# Designing a minibinder against an archaeal serine/threonine protein kinase

The binder covers a stretch of helices and the neighboring β-strands on an archaeal non-specific serine/threonine protein kinase. This surface is largely hydrophobic, with acidic side chains along its helical edge.

Target sequence: MVKDDEIYPRRKEKKRQMFDSSEAQKAVENVLDDNTMDALLKAADRNLINRMHGIIESGKESAILLSETDEGLAAVKIYMKRAGAFREMHQYLRGDKRFRNVKKDRKAVVDAWAKKEFKNLKKAFNIVRCPEVYGLQENILVMEFVGEEFSPYPKLKEVNIENPEAALDQALNKIKALWEEEKLVHGDLSEYNILVEEDELVWIDFSQGVHESHPEARKLLERDIKNIVNFFNSQGANRGLEKALNSVIPRR

Starting binder, 67 residues: MSEEERSEDFDEFITAAFNVVLSPGADDPEIRESIKEALKRAFPGLSDEEAEELVEEIFRKVRERRR

Computed backbone of the complex, before any changes:
Amino acid sequence: MVKDDEIYPRRKEKKRQMFDSSEAQKAVENVLDDNTMDALLKAADRNLINRMHGIIESGKESAILLSETDEGLAAVKIYMKRAGAFREMHQYLRGDKRFRNVKKDRKAVVDAWAKKEFKNLKKAFNIVRCPEVYGLQENILVMEFVGEEFSPYPKLKEVNIENPEAALDQALNKIKALWEEEKLVHGDLSEYNILVEEDELVWIDFSQGVHESHPEARKLLERDIKNIVNFFNSQGANRGLEKALNSVIPRR
Amino acid sequence: MSEEERSEDFDEFITAAFNVVLSPGADDPEIRESIKEALKRAFPGLSDEEAEELVEEIFRKVRERRR
């Protein structure tokens, strides 16, 4: 039996390179698919984005890039088509009256997710400190970069708040105002989705946000309250959950 | 190569590729070579010819969409 590995190490490497080529092609196509390419070209033609500096955060549903725009530094969020969650995303969208007519199509669902966050941020901007939106092109959301120079401000999880009781009061008041004045719930509020800008709390990631008429809206509102109470209590606040819930959602 | 190192190299490639899409007339040999090298770092098994083909496909798609 001939030991081929000893004689032909370069051929073994070339066979592996063919498999890596297929993996590389798939990876590139998952991020830079034809729809995203078309959207980027349109965004460029509209002068929404001048250039990208680099990825700030990437996940299964989206990538966020630090970018230069005519507004200055911006965060550009690109929503990706996602295999495994398509049906759940479509069902969630249809629960919000703003999106009941979204087609059961991957591009339509992804574009609607981007549009949902765009609309939510525009509404929330009247109520809480959150990123200002600069534009939307299909699955591409362009918004304020919340950071200094080239670094995002830290997440609330990473910071010790000097007066957690006062911060909790402010957060609960903003949850209430968003609910009452804009008919909107953040839907994923937590210490992971709040940035700290010189003691100011900046709410981010409104992609889960829904109108109050959504079947899940009340449950999401209560979950947001619970998450914020639990976090600030861990920081030294002392607030009962029932009292916090009543302060946002008065009893009859 | 660790997942973190591969992810950073892929992120560099993707950022550069997006800039090719965003920038008119970005068919610059230095930019093309930089993108190819980032791709080869992200996928070390790629031959130079395979990486060149993937990069050329990106530039071709951009040219076609810009007319």

All structures and effects on binding here come from computational prediction, not experiment. Each round makes substitutions in the working design, the best binder so far, and is compared with it.

## The acidic edge and nearby strands

Round 1, F43Y+K61R+R65A+R66Q, ranks about level with the starting binder, which remains the working design. The binder's Tyr43 trades the target's Ala27 for Asp20, and Arg61 keeps the salt bridge to target Asp34 while adding a hydrogen bond to the Leu32 backbone. Ala65 gives up salt bridges to target Asp34 and Asp38, so these are either dispensable or compensated for.

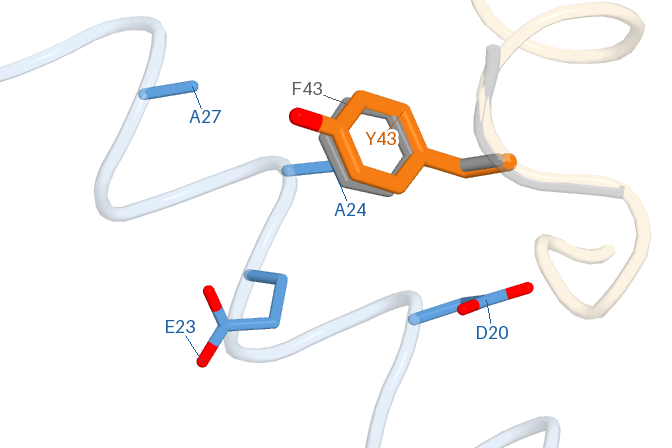
F43Y beside Asp20, Glu23, Ala24 and Ala27, with the old side chain gray, the new one orange and target residues blue. In every panel, a dashed line is a polar contact in that particular model; the text counts only contacts that most of the models share.

Round 2, T15L+K61T, is expected to reduce affinity. The binder's Leu15 adds contact with His53 on the target's strands, but Thr61, short and uncharged, loses the bridge to target Asp34. Either substitution could be responsible.

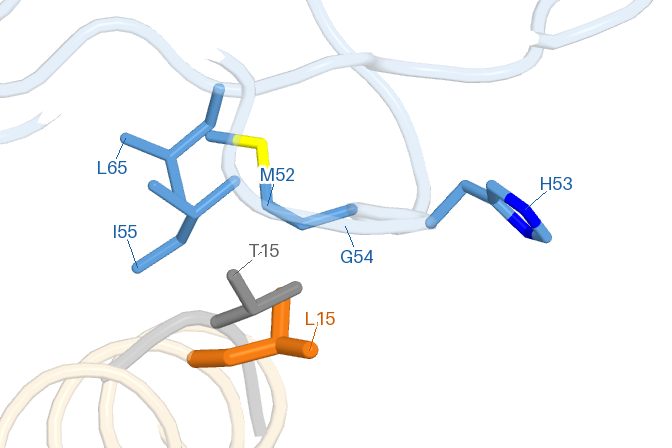
T15L with target Met52, His53 and Gly54.

D11F+E50D+L54A+R65N ranks worse in round 3. Although the binder's Phe11 reaches target Ser58, its third helix loses contact: Ala54 no longer meets target Gln25, and Asn65 only grazes the acidic edge.

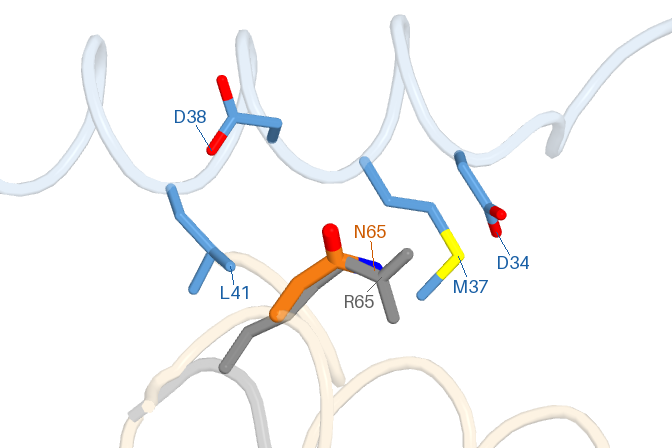
R65N with target Asp34, Met37, Asp38 and Leu41.

Round 4 brings N19Q+R65K and a lower predicted affinity. The binder's Gln19 preserves the hydrogen bond to the target's Met52 backbone, while Lys65 bridges to Asp38 but not Asp34. Since round 1 tolerates alanine at 65, the lost bridge is an incomplete explanation.

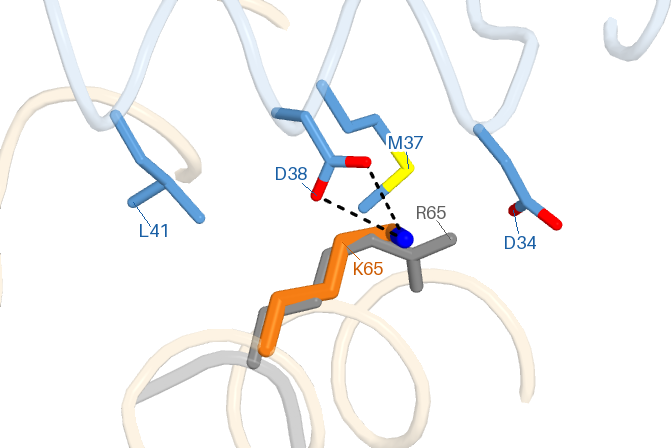
R65K with target Asp34, Met37 and Asp38.

## The hydrophobic face and its borders

F10L+F43I, in round 5, leaves the ranking essentially unchanged and is not kept. The binder shifts, its Leu10 moving from the target's Ala27, Val28 and Val31 to Glu23 and Ala24, while Ile43 retains only Ala24. Neither ring appears essential in this background.

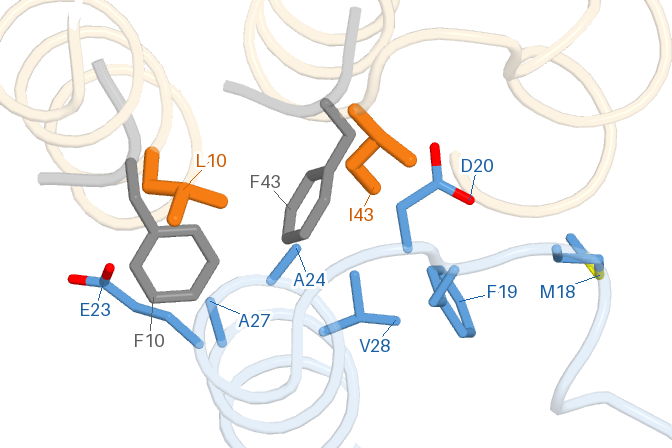
F10L+F43I with target Glu23, Ala24, Ala27 and Val28.

Round 6, T15W+F18M, ranks worse. Binder position 18 sits in a hydrophobic pocket between the target's helices and strands, and flexible methionine loses the contact with Val31 there. Trp15 adds target His53, as leucine does, again without a net benefit.

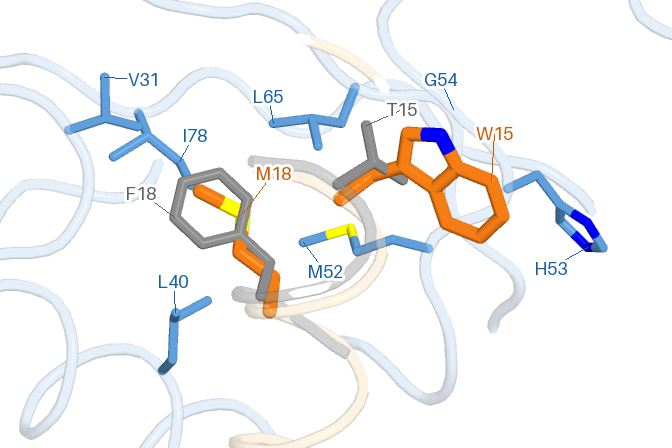
T15W+F18M with target Val31, Leu40, Met52, His53 and Leu65.

In round 7, T15Y+L46N+K61Y+R65H is expected to reduce affinity sharply. The binder's Tyr15 exchanges target Met52 for His53, and polar Asn46 loosens leucine's hold on target Ser21 and Ala24. Neither Tyr61 nor His65 makes a salt bridge, so the cost may be spread over several sites.

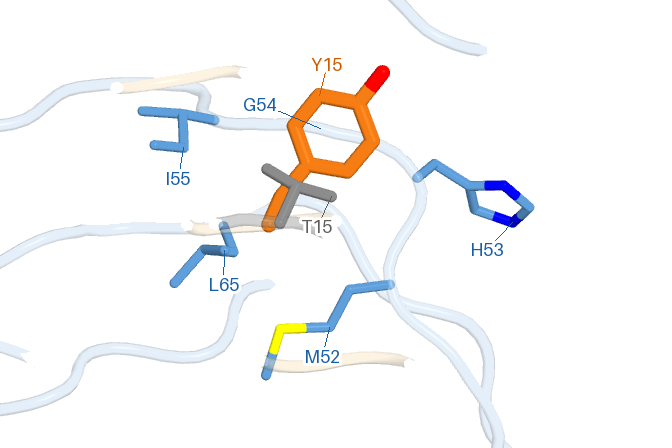
T15Y with target Met52, His53 and Gly54.

N19Y+K61I ranks far worse in round 8. Tyrosine lacks the amide of the binder's Asn19, and the hydrogen bond to the target's Met52 backbone disappears. Ile61 cannot pair with target Asp34 either, and the binder shifts, plausibly because both polar anchors are gone.

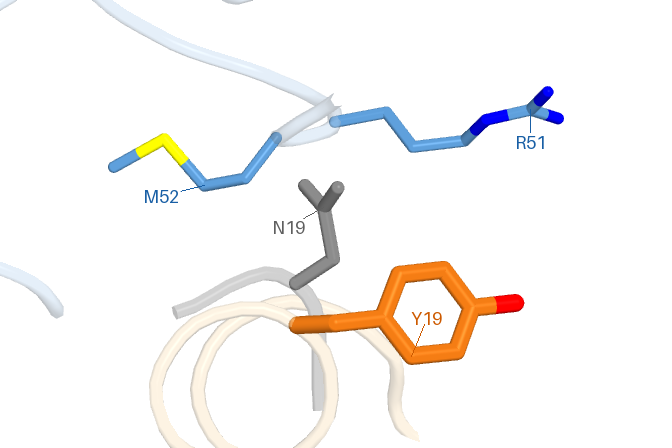
N19Y with target Arg51 and Met52.

Round 9, I14V+F18W+F43W+E57L, is expected to enhance affinity and becomes the working design. The binder's Trp18 extends across the pocket to target Thr36, Ala63 and Met80, and its indole NH can account for a new hydrogen bond to the Val31 backbone. Val14 keeps isoleucine's partners, Trp43 adds target Asp20, and Leu57 meets target Val28 where glutamate made no steady contact. The gain belongs to the whole set, and comes despite binder Lys61 losing its bridge to Asp34.

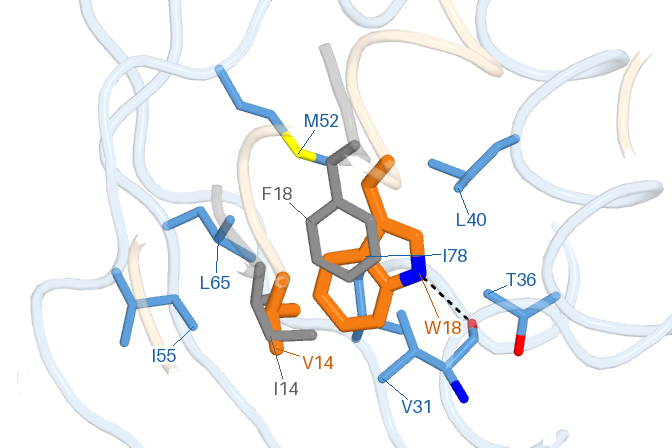
I14V+F18W with target Val31, Thr36, Leu40, Met52 and Ile55.

W18L+G45H ranks worse in round 10. The binder's Leu18 loses the hydrogen bond and much of the pocket, including target Thr36, Leu40 and Ile78. That probably outweighs the hydrogen bond His45 gains to target Arg16.

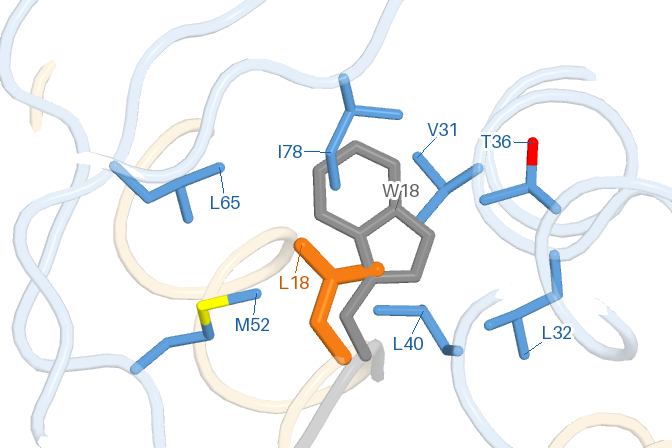
W18L with target Val31, Thr36, Leu40, Met52 and Ile78.

## Around the target's Ala27, Val28 and Val31

Round 11, F10Y+I58S, ranks better and is carried forward as the working design. The binder's Tyr10 only brushes target Ala27 and Val31, like the phenylalanine it replaces, and Ser58 largely withdraws from Val28 and Leu32. Binder Phe13 gains contact with Val31, but the contacts do not clearly explain the improvement.

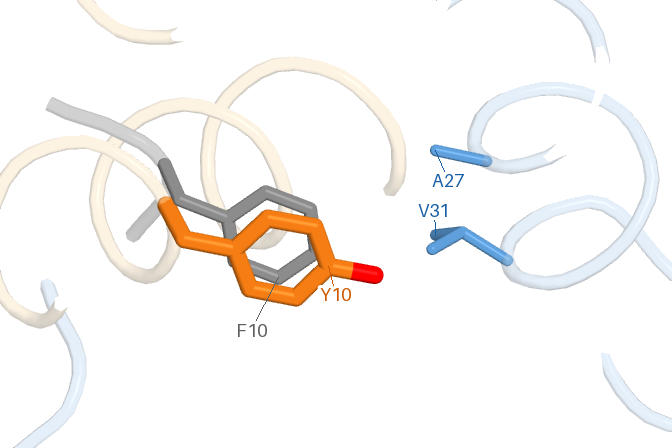
F10Y with target Ala27 and Val31.

With D11V+F13Y+T15V+L46H, round 12 sees predicted affinity fall steeply. The binder's Tyr13 loses target Ala27, Val15 loses Gly54, and His46 leaves Asp20, Ser21 and Ala24 for Phe19. Val11 still touches target Ile55, but the fit seems to loosen at several places together.

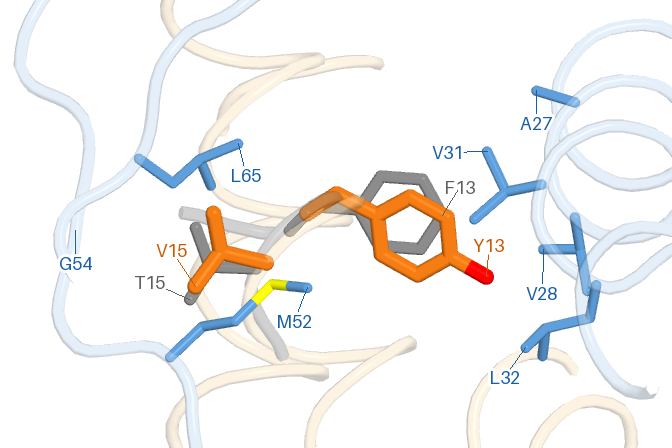
F13Y+T15V with target Ala27, Val28, Val31, Met52 and Gly54.

Round 13, W18M+W43Y, ranks worse. The binder's Tyr43 keeps all of tryptophan's partners, whereas Met18 retains only target Leu40 and loses the hydrogen bond. The underfilled pocket is the likelier cause, consistent with rounds 6 and 10.

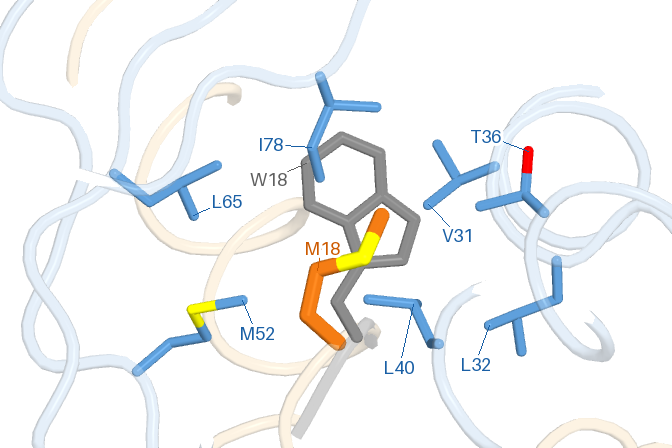
W18M with target Val31, Thr36, Leu40, Met52 and Leu65.

A large drop in affinity is expected from F13V+E30A in round 14. Valine at binder position 13 no longer spans the target's Ala27, Val28 and Val31, probably because it is too short. Binder position 30 makes no steady contact either way, though it could affect the binder's own fold.

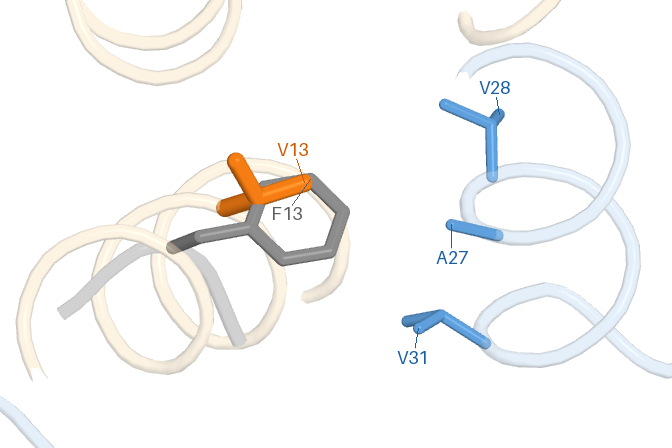
F13V with target Ala27, Val28 and Val31.

## Along the target's helices

Round 15, D11S+V21F+E30A+R67M, ranks far worse, and the prediction cannot place the binder reliably. Binder Val21 normally nestles against target Met37, Leu40 and Leu41, where a ring might not fit. Without a dependable structure, that remains a guess.

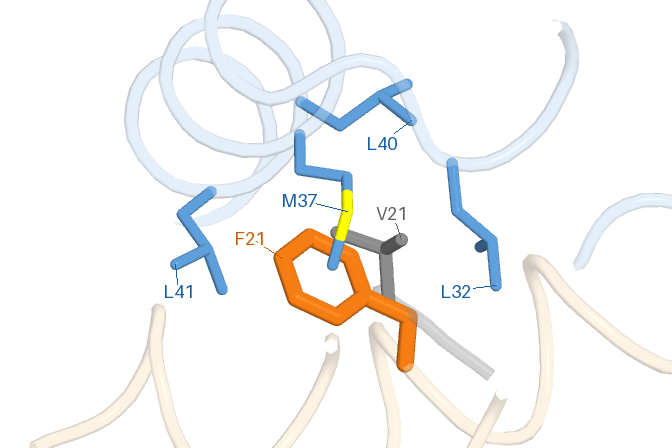
V21F with target Leu32, Met37, Leu40 and Leu41.

D28S+W43Y, in round 16, is expected to reduce affinity greatly. The binder's Tyr43 loses target Ala27 this time, as does its Phe13, while loop position 28 stays clear of the target. These modest changes do not explain the size of the drop.

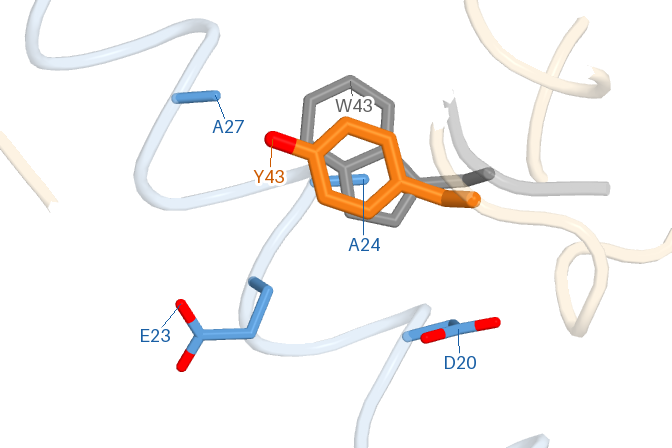
W43Y with target Asp20, Glu23, Ala24 and Ala27.

Round 17, L46Q+R65I, ranks far worse. The binder's Gln46 keeps only a faint contact with target Ala24, and Ile65 lies against the acidic edge with no charge to offer. Asparagine and histidine at 46 also accompany steep drops, suggesting that the site prefers leucine's nonpolar surface.

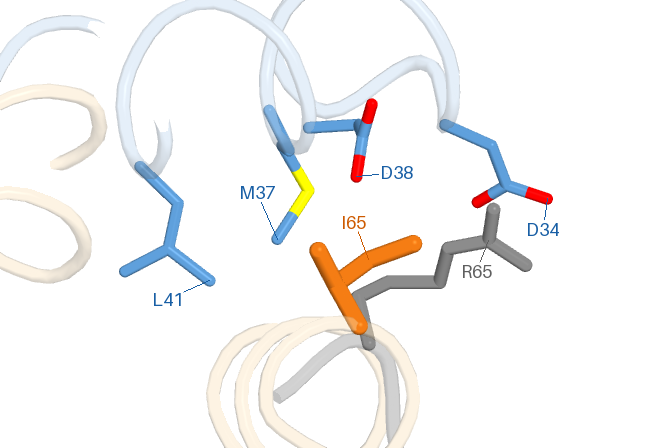
R65I with target Asp34, Met37, Asp38 and Leu41.

Predicted affinity falls with F13Y+E30V in round 18. The binder's Tyr13 again loses target Ala27, perhaps because a hydroxyl suits this nonpolar patch poorly. Val30 makes no steady target contact, though an indirect effect is possible.

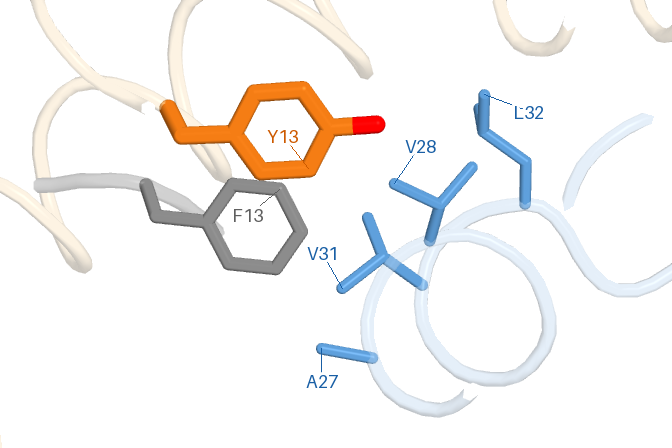
F13Y with target Ala27, Val28, Val31 and Leu32.

## The whole interface

The best design is the one from round 11, carrying F10Y+I14V+F18W+F43W+E57L+I58S. It ranks far better than the start, and its interface is predicted with confidence.

Final binder: MSEEERSEDYDEFVTAAWNVVLSPGADDPEIRESIKEALKRAWPGLSDEEAEELVELSFRKVRERRR

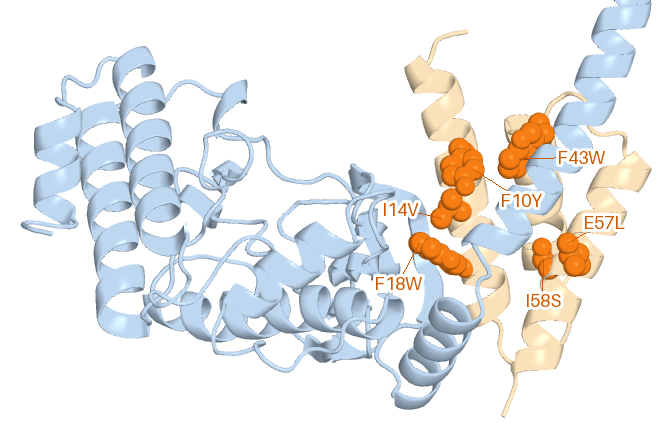
The final complex, with the target pale blue, the binder pale orange and side chains that differ from the start as orange spheres.

The predictions favor a hydrophobic first helix built around binder Trp18, which fills the pocket lined by target Val31, Leu40, Met52, Leu65 and Ile78 and hydrogen-bonds to the Val31 backbone. Around it, they favor Phe13 over the target's Ala27, Val28 and Val31, a compact Thr15 against the strands, and Asn19 bonded to the Met52 backbone. Binder Val21 and Leu22 extend this surface over target Leu40.

Farther out, the favored binder has Trp43 and Leu46 around target Ala24, and Leu57 against Val28. Its Lys61 and Arg65 complement the target's Glu29, Asp34 and Asp38, although no particular salt bridge is shown to be essential.

The predictions argue against smaller side chains at binder position 18, valine or tyrosine at 13, bulk at 15, polar residues at 46 and, more tentatively, rings at 19 or 21. Because every round combines substitutions, each of these preferences is an inference.